Computed substitution series for a two-helix minibinder against a *Brevundimonas* response regulator

The target was a response regulator from an unclassified *Brevundimonas*, possibly shown here as one domain of the full protein.

Target sequence: MASIVIVDDDPTVRLIATEMLRDCDHAIVEACDGDEALKLVRSMHIDLVVLDMLMPNKDGLETIIEIRNLRPSIRILAISSGGRTGADLLLRTAMAFGADATLAKPLRVDTFAGSVDRLLSIPARRMGAASTG

Starting binder sequence: MKIKYKKLSREEVEELIAELQPAVKDKLSPEEIKAFKKLVRILLANRDYSPEAIDELEEILEELEQ

Here is the predicted structure of the unmutated complex.
């Protein structure tokens, strides 16, 4: 059971992503831009942020950087429209600045839900609560 | 809230430059241009790279700003 924020300015993408996770027993919260996402990160416990890299207000890169400064243990799955040179670079940029995984849009249910499950199964990054060896 | 940029390794920056160079030659959307300008400015704010990498980043920014 985890708290997940879906961040995308496209309400259709948010709806589709939420429906893909419907059977996964998670708490889903939506944000339409990076500013809304950061307000949620500040005000509640968030385990995973699904984050669109291209948004007209606060973009994904800015949002990743701020999340890593505020709550470095939150897992980040960056998404962007695939098939464009710029989209590949944005996803690589997300990884370089601290995203834990990336996916290209359009999202597919098995791949998206699987990535969410995988990220939530891995120990939190920065604080590594159980660093036994 | 004070924002600190993660410091990328020289290898990470070189990889991003290698991707940026062909990307800025393509047709970019306004959102992509904005995002790439942000990225390059963040990288240039931390100049702990080779002089060649800094020169390449500055050239990329000039192309994005035309």
């Amino acid at each position: 059971m985890a708290s997940i924020v879906i961040v995308d300015d496209d309400p259709t993408v948010r709806l589709i992503a939420t429906e893909m996770l419907r059977d996964c027993d998670h708490a889903i919260v939506e944000a339409c831009d990076g500013d809304e996402a950061l307000k949620l990160v500040r005000s509640m416990h968030i385990d995973l942020v699904v984050l669109d890299m291209l948004m007209p207000n606060k973009d994904g890169l800015e949002t990743i950087i701020e999340i890593r400064n505020l709550r470095p243990s939150i897992r980040i799955l960056a998404i962007s429209s695939g098939g464009r040179t710029g989209a590949d670079l944005l996803l690589r940029t997300a990884m370089a600045f601290g995203a834990d995984a990336t996916l290209a849009k359009p999202l597919r249910v098995d791949t998206f839900a699987g990535s969410v499950d995988r990220l939530l199964s891995i120990p939190a990054r920065r604080m590594g609560a159980a660093s036994t060896g | 809230m004070k924002i600190k940029y993660k410091k990328l390794s020289r290898e990470e920056v070189e990889e991003l430059i290698a991707e940026l160079q062909p990307a800025v030659k393509d047709k970019l959307s306004p959102e992509e241009i904005k995002a790439f300008k942000k990225l390059v400015r963040i990288l240039l704010a931390n100049r702990d790279y080779s002089p060649e990498a800094i020169d390449e980043l500055e050239e990329i920014l000039e192309e994005l700003e035309q």

Every structure and every binding outcome described here came from a structure prediction model; none was measured in an experiment.

The first variant changed three binder residues of the starting design, which served as the first parent: L28->N and S29->D in the loop between the helices, and E32->A early in helix 2. As we read the prediction, the set was a loss for binding, and the parent was kept. In the parent, L28 and S29 had no steady contact with the target, while E32 lay against the target's L54. The variant's pose was too uncertain to show new contacts. Alanine's small side chain may have given up the L54 contact, but the three substitutions were not separated.

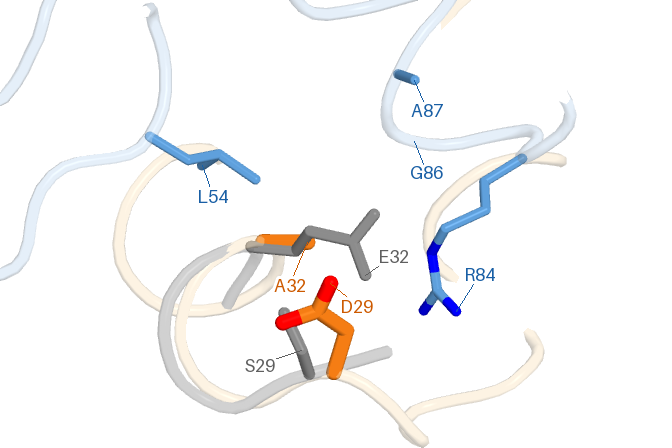
Close-up of E32->A and S29->D, with the old side chains in gray, the new ones in orange and the target's L54, R84, G86 and A87 in blue; the variant is laid onto the earlier design's pose. Dashes in these pictures mark polar contacts in a single prediction; the text follows the consensus of the predictions, so the two can differ.

The second variant carried L8->E in the binder's N-terminal loop, with F36->Y and L39->A in helix 2. Following these substitutions, the modelled complex showed impaired binding, and the parent stayed. All three parent side chains had touched nonpolar parts of the target: L8 met A96 and F97, F36 met G86, L89 and L90, and L39 met L61, T93 and F97. No reliable pose was obtained for the variant. A plausible inference is that a charged glutamate suited the A96 and F97 surface poorly.

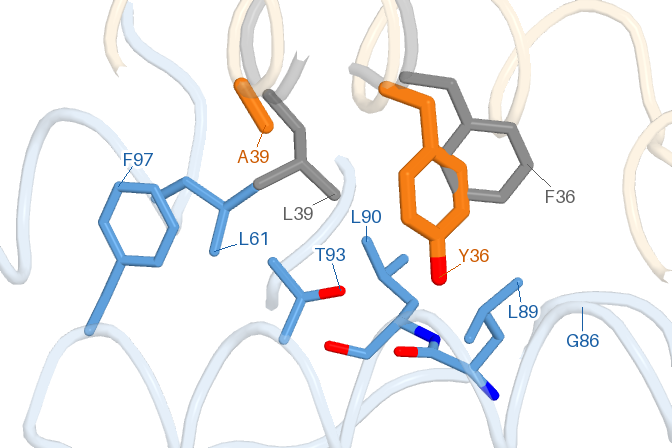
Close-up of F36->Y and L39->A with the target's L61, G86, L89, L90, T93 and F97.

The third variant combined K6->P in the N-terminal loop with E31->K and K38->T in helix 2. As far as binding the target goes, the combination was predicted to be strongly beneficial, and it became the new parent. P6 kept contact with the target's F97 but lost the lysine's hydrogen bond to the backbone of A96. K31 formed a salt bridge with the target's D9 and rested on L54 and M55, where E31 had made only slight contact. T38 exchanged the lysine's salt bridge with E62 for a hydrogen bond to D59, and touched D59, L61 and E62. Elsewhere, the binder's K34 gained a salt bridge with D59. The new positive charge facing D9 probably helped, though no single substitution was isolated.

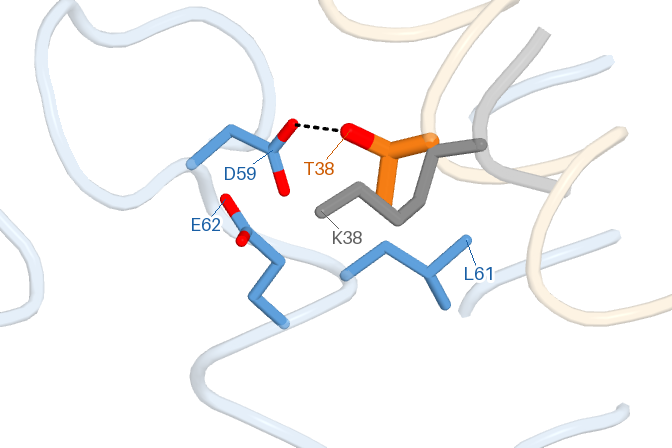
Close-up of K38->T with the target's D59, L61 and E62.

The next variant, built from that parent, carried L8->I in the N-terminal loop and E19->D in helix 1. Toward the target, it was predicted to be neither appreciably stronger nor weaker, and the parent was retained. I8 still met the target's A96 and F97. D19 kept the salt bridge with R92 and the contact with L89, losing only the glutamate's additional packing against R92. Both substitutions preserved the character of the side chain, which probably explains the small effect.

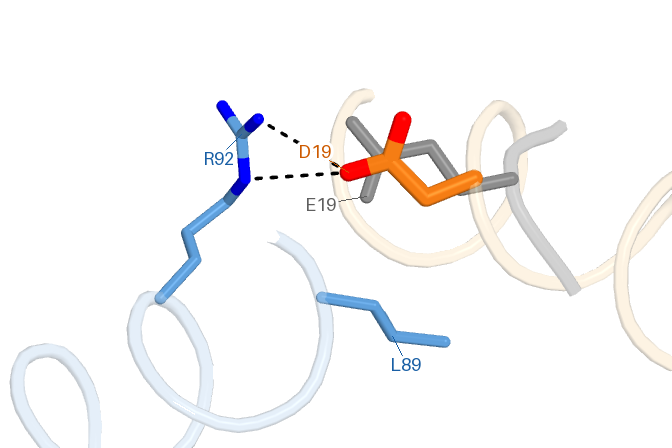
Close-up of E19->D with the target's L89 and R92.

Next came K4->R and L8->Y in the N-terminal loop, with E19->L in helix 1. Predicted outcome of the three together: they destabilized the complex with the target, and the parent was kept. R4 retained the hydrogen bond from its own backbone to the target's N69, and Y8 still touched A96 and F97. L19 held on to L89 but lost the salt bridge with R92, since leucine carries no charge. That loss may have contributed, although the binder's T38 and I42 also lost contact with L61.

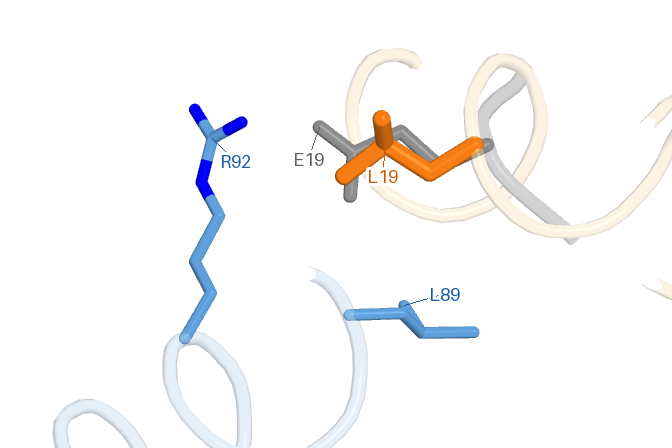
Close-up of E19->L with the target's L89 and R92.

Another variant joined K2->Q in the N-terminal loop, E19->F in helix 1 and E32->L in helix 2. With these substitutions present, the binder's hold on the target was predicted to loosen, so the parent stayed. Q2 made the same slight contact with the target's N69 as K2. F19 lay against T85 and L89, but the salt bridge with R92 was gone. L32 replaced the glutamate's firm contact with L54 by faint ones to L54, G82, G86 and L90. The uncharged phenylalanine could not pair with R92, one possible reason for the loss.

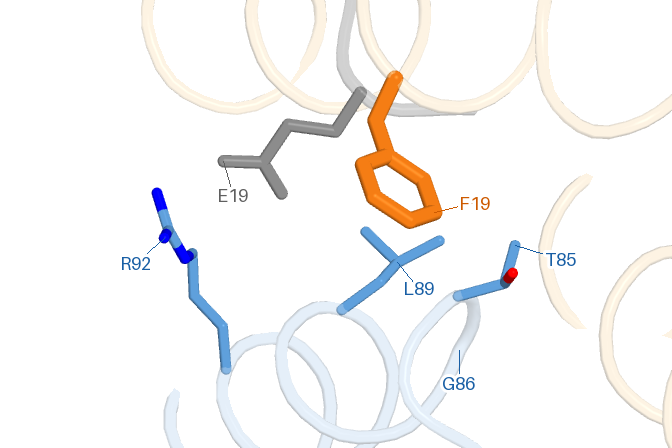
Close-up of E19->F with the target's T85, G86, L89 and R92.

The following variant paired D26->Q, in the loop between the helices, with F36->V in helix 2. On our reading of the prediction, this was a loss for binding, and the parent was retained. D26 had formed a salt bridge with the target's R84; Q26 instead made a hydrogen bond and packing contact with T85. F36 had covered G86, L89 and L90, whereas V36 made only slight contact with L89. Valine is smaller and has no aromatic ring, so it probably left much of that nonpolar surface uncovered.

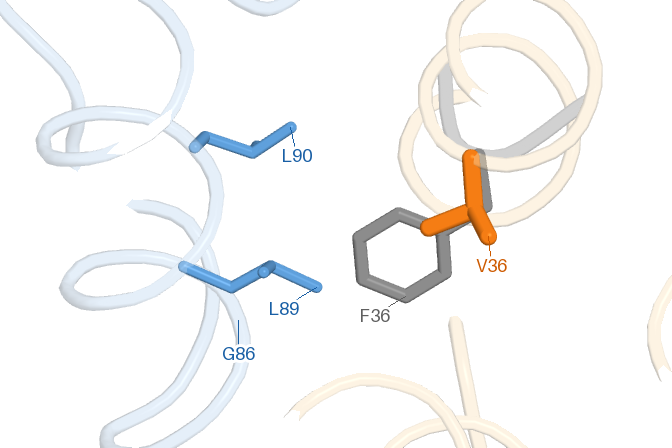
Close-up of F36->V with the target's G86, L89 and L90.

Then E19->V in helix 1 was combined with K31->S in helix 2. Following the two substitutions, the modelled complex showed impaired binding; the parent did not change. V19 kept the target's L89 but lost the salt bridge with R92. S31 lost the salt bridge with D9 and only grazed L54, M55 and P56. The binder's L16 gained contact with L89, and its E32 gained a salt bridge with R84, yet the prediction still fell. Serine is short and uncharged, so it was probably a poor substitute for lysine beside D9.

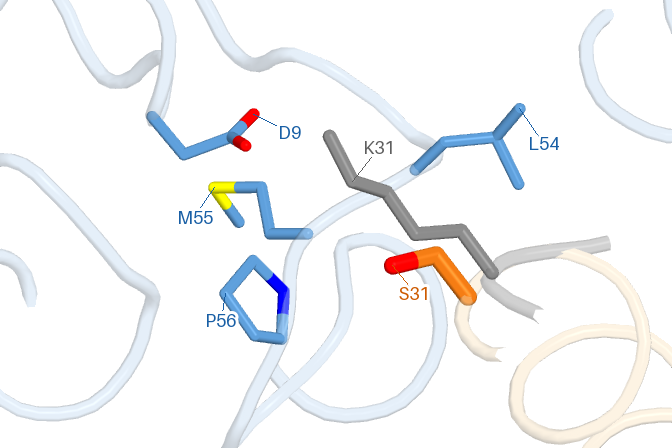
Close-up of K31->S with the target's D9, L54, M55 and P56.

A further variant placed L16->R in helix 1 alongside K34->I and F36->Q in helix 2. As far as binding the target goes, the set was predicted to be detrimental, and the parent was kept. R16 made a hydrogen bond to the target's T93 but sat close to R92, which has the same charge. I34 touched D59, losing the lysine's salt bridges with D59 and E62 and its hydrogen bond to the backbone of N57. Q36 exchanged the phenylalanine's contacts with G86, L89 and L90 for a hydrogen bond to T85. Repulsion between the two arginines may have added to these losses.

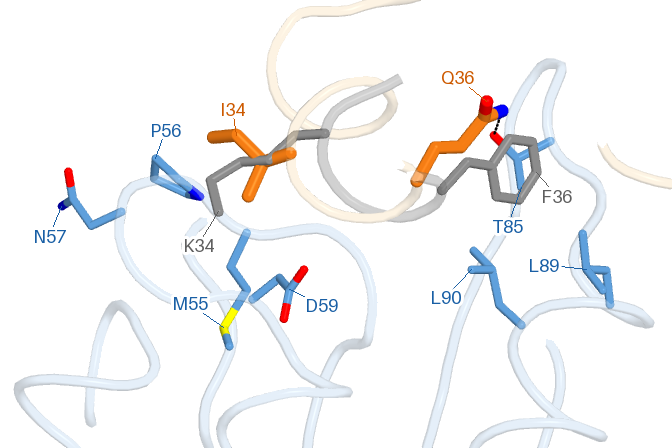
Close-up of K34->I and F36->Q with the target's M55, P56, N57, D59, T85, L89 and L90.

The variant carrying K2->T in the N-terminal loop, with K31->M and I42->R in helix 2, was also built from the parent. Toward the target, it was predicted to be much the weaker binder, and it was not carried forward. T2 lost the lysine's slight contact with N69. M31 still rested on L54 and M55 but could not form the salt bridge with D9. R42 kept I65 and F97 and lost L61. Placing a charged arginine against this largely nonpolar patch was probably unfavorable, although its share of the large drop is unknown.

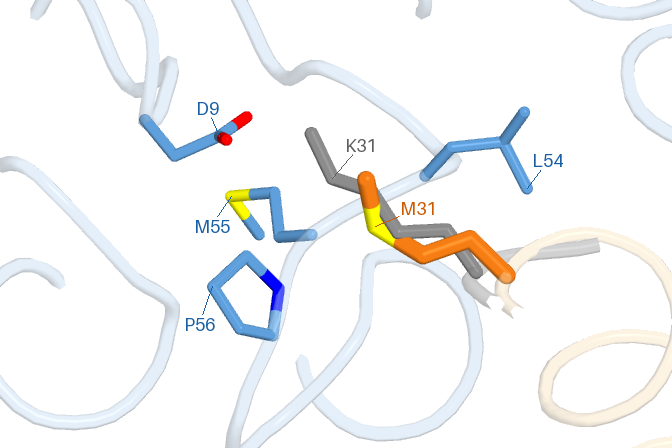
Close-up of K31->M with the target's D9, L54, M55 and P56.

Two helix 2 positions were changed next, A35->L and L39->P. Predicted outcome of the pair: it destabilized the complex with the target, leaving the parent in place. L35 made broader contact than alanine, packing on the target's M53, L54, D59 and L90. P39 still touched L61, T93 and F97. However, the binder's T38 lost its packing on D59 and E62, and I42 lost L61. Proline commonly disrupts helices, so a disturbed helix 2 is one possible explanation.

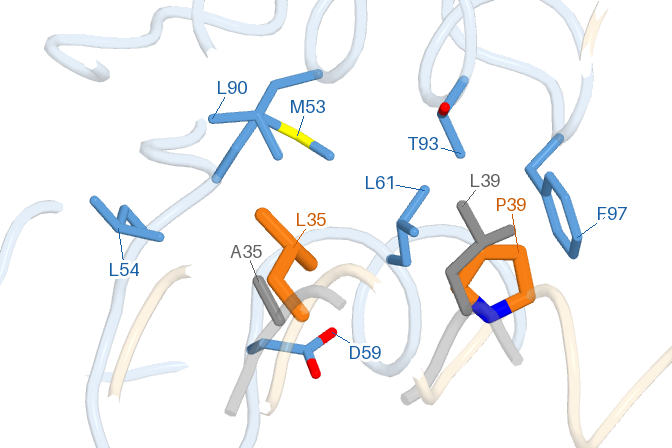
Close-up of A35->L and L39->P with the target's M53, L54, D59, L61, L90, T93 and F97.

Another pair in helix 2 comprised F36->L and L39->K. With both present, the binder's hold on the target was predicted to loosen greatly, and the parent was retained. In the parent, F36 covered the target's G86, L89 and L90, while L39 touched L61, T93 and F97. The variant gave no dependable pose, so its replacement contacts cannot be described. A charged lysine among mostly nonpolar neighbors probably fitted poorly, but F36->L was not tested separately.

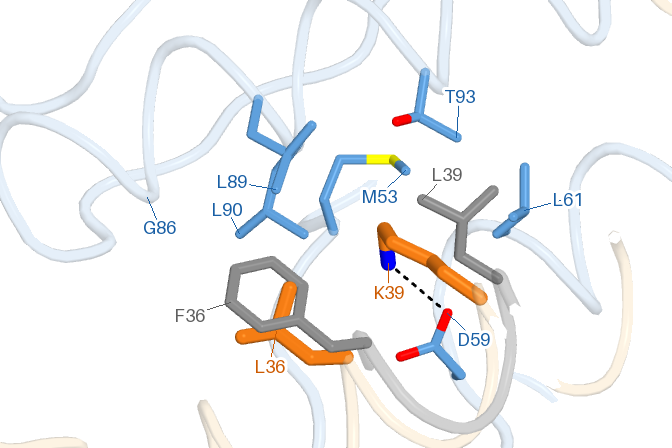
Close-up of L39->K and F36->L with the target's M53, D59, L61, G86, L89, L90 and T93.

The subsequent variant carried E19->L in helix 1, K27->Q in the loop between the helices and A35->E in helix 2. We read the prediction as a large loss for binding, and the parent stayed. L19 lost both L89 and the salt bridge with R92, touching the target's G86 instead. Q27 gained a hydrogen bond from its own backbone to R84. E35 formed hydrogen bonds to the backbone of G60 and L61, but lay close to D59, which has the same charge. That repulsion may have mattered; the binder's K4 and L8 also lost their contacts in the N-terminal loop region.

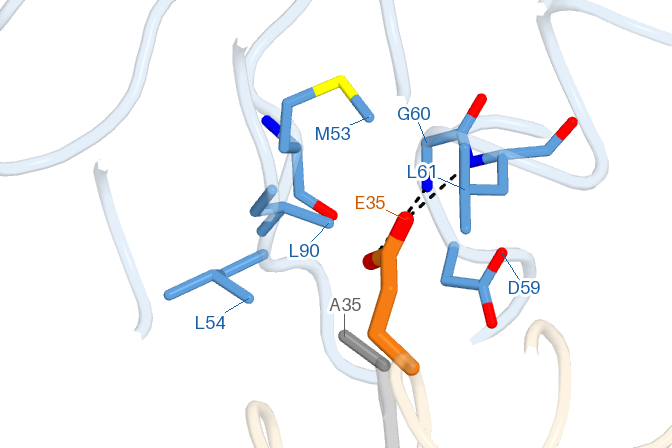
Close-up of A35->E with the target's M53, L54, D59, G60, L61 and L90.

Next, L39->I and I42->V were introduced together in helix 2. Following them, the modelled complex showed improved binding, and both were carried into a new parent. I39 kept the target's L61 and T93, gained L89 and lost F97. V42 kept F97 but lost L61 and I65. Both positions remained nonpolar, in keeping with their surroundings, but the contacts alone do not explain the gain.

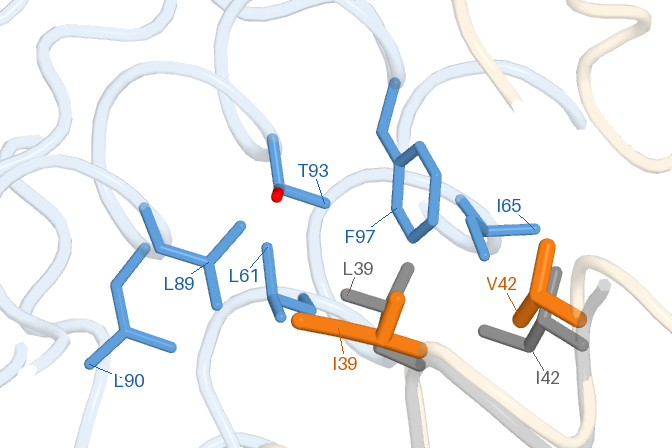
Close-up of L39->I and I42->V with the target's L61, I65, L89, L90, T93 and F97.

From this parent, K34->R and A35->N were made at neighboring positions in helix 2. As far as binding the target goes, the pair was predicted to be detrimental, and the parent was kept. R34 preserved the lysine's hydrogen bond to the backbone of N57 and its salt bridge with E62, and added contact with D59. N35 gained a hydrogen bond to the backbone of M53, and another from its own backbone to D59. The binder's I39 lost L89. These contacts do not account for the outcome.

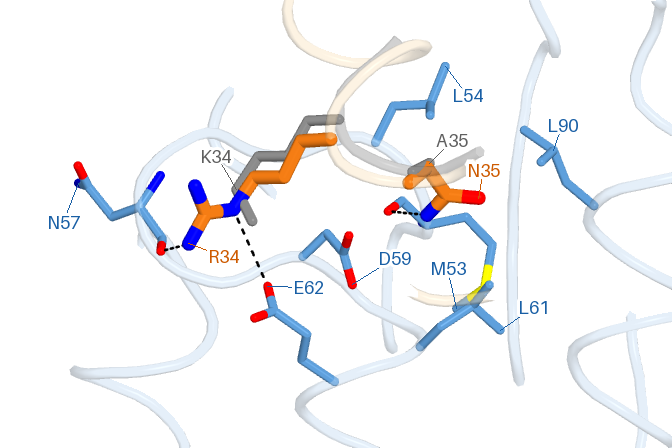
Close-up of K34->R and A35->N with the target's M53, L54, N57, D59, L61, E62 and L90.

The next variant, again built from the parent, combined Y5->Q in the N-terminal loop with K34->I in helix 2. Toward the target, it was predicted to be far the weaker binder, and it was set aside. Q5 only grazed I65, against which Y5 had packed. I34 touched D59 but lost the salt bridge with E62 and the hydrogen bond to the backbone of N57. Isoleucine has no charged or hydrogen-bonding side-chain group, so this polar edge of the target was probably left poorly satisfied.

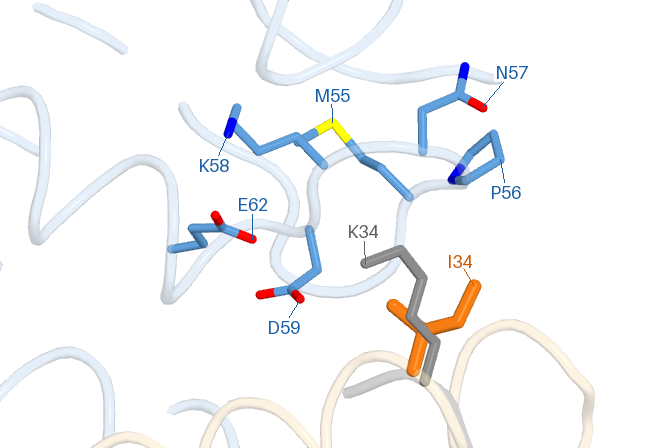
Close-up of K34->I with the target's M55, P56, N57, K58, D59 and E62.

E12->L in helix 1 was then paired with K34->R in helix 2. Predicted outcome of the pair: it stabilized the complex with the target, and both substitutions entered a new parent. E12 had no steady contact, and L12 only brushed the target's A96. R34 retained the hydrogen bond to the backbone of N57 and touched N57, K58 and D59, though the salt bridge with E62 was lost. Arginine's larger positively charged side chain may have helped beside D59, but the gain cannot be assigned to either substitution.

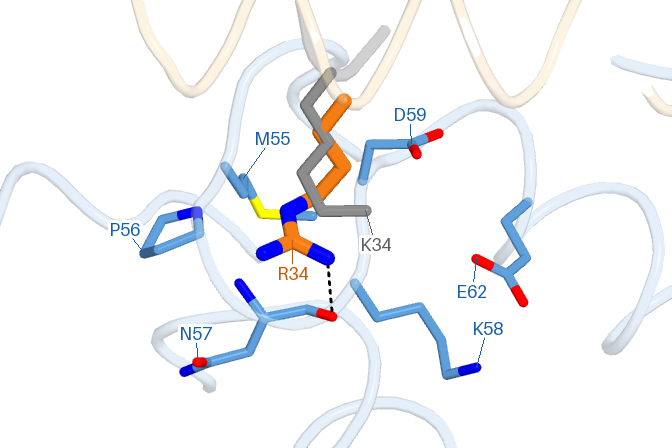
Close-up of K34->R with the target's M55, P56, N57, K58, D59 and E62.

The variant that followed carried M1->S at the start of the N-terminal loop and E19->T in helix 1. With both present, the binder's hold on the target was predicted to tighten, and the variant replaced its parent. S1 lost the methionine's slight contact with N69. In this parent, E19 had paired with the target's R92 but also lay close to the like-charged D88. T19 gave up the salt bridge, kept L89 and gained T85. Relief from repulsion by D88 may have helped, although the binder's F36 lost L89 and L90, and the two substitutions were not separated.

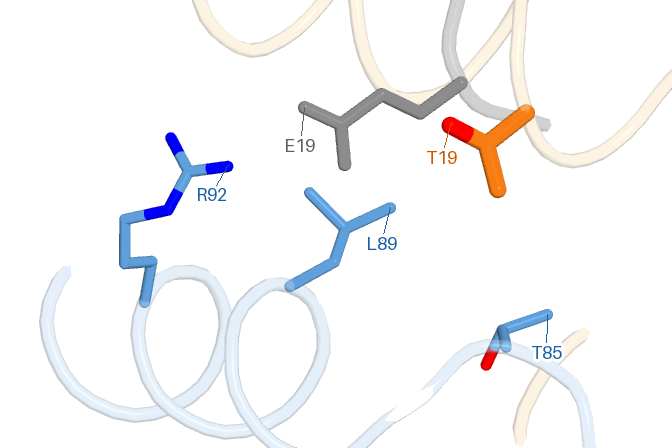
Close-up of E19->T with the target's T85, L89 and R92.

That variant was the best design of the series, predicted to bind far better than the starting binder. It carried M1->S, K6->P, E12->L, E19->T, E31->K, K34->R, K38->T, L39->I and I42->V.

Final binder sequence: SKIKYPKLSRELVEELIATLQPAVKDKLSPKEIRAFKTIVRVLLANRDYSPEAIDELEEILEELEQ

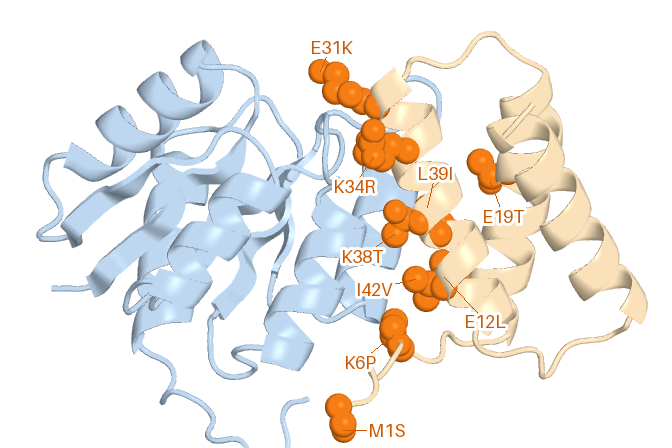
The whole final complex, with the target in pale blue, the binder in pale orange and the side chains that differ from the start shown as orange spheres.

Taken together, the predictions favor a binder that matches two kinds of surface on this target. Around the target's L61, I65, L89, T93, A96 and F97, they favor nonpolar side chains: leucine or isoleucine at binder position 8, isoleucine at 39 and valine at 42, with Y5 resting on I65. Charged replacements at 8, 39 and 42 all occurred in weaker predicted variants. F36 is best left alone, since tyrosine, valine, glutamine and leucine each appeared in a losing combination, even though its own contacts had shifted to T85 in the final model.

Near the target's acidic D9 and D59, the predictions favor K31, R34 and T38. Serine and methionine at 31, and isoleucine at 34, removed charge pairing and accompanied losses. Arginine at 34 appeared in one weaker and one stronger pair, so its benefit depends on context or on its partner. Position 35 is best kept as a small alanine: leucine, glutamate and asparagine all came with weaker predictions, despite making more contacts.

Position 19 calls for the most caution. Aspartate was tolerated, leucine, phenylalanine and valine accompanied losses, and threonine accompanied a gain. A salt bridge from this position to R92 is therefore not essential in every context; in the final model, the binder's E15 pairs with R92 instead. Positive charge at position 16, close to R92, is best avoided. Because nearly every lesson comes from combined substitutions, each is a preference to test singly, not a settled rule.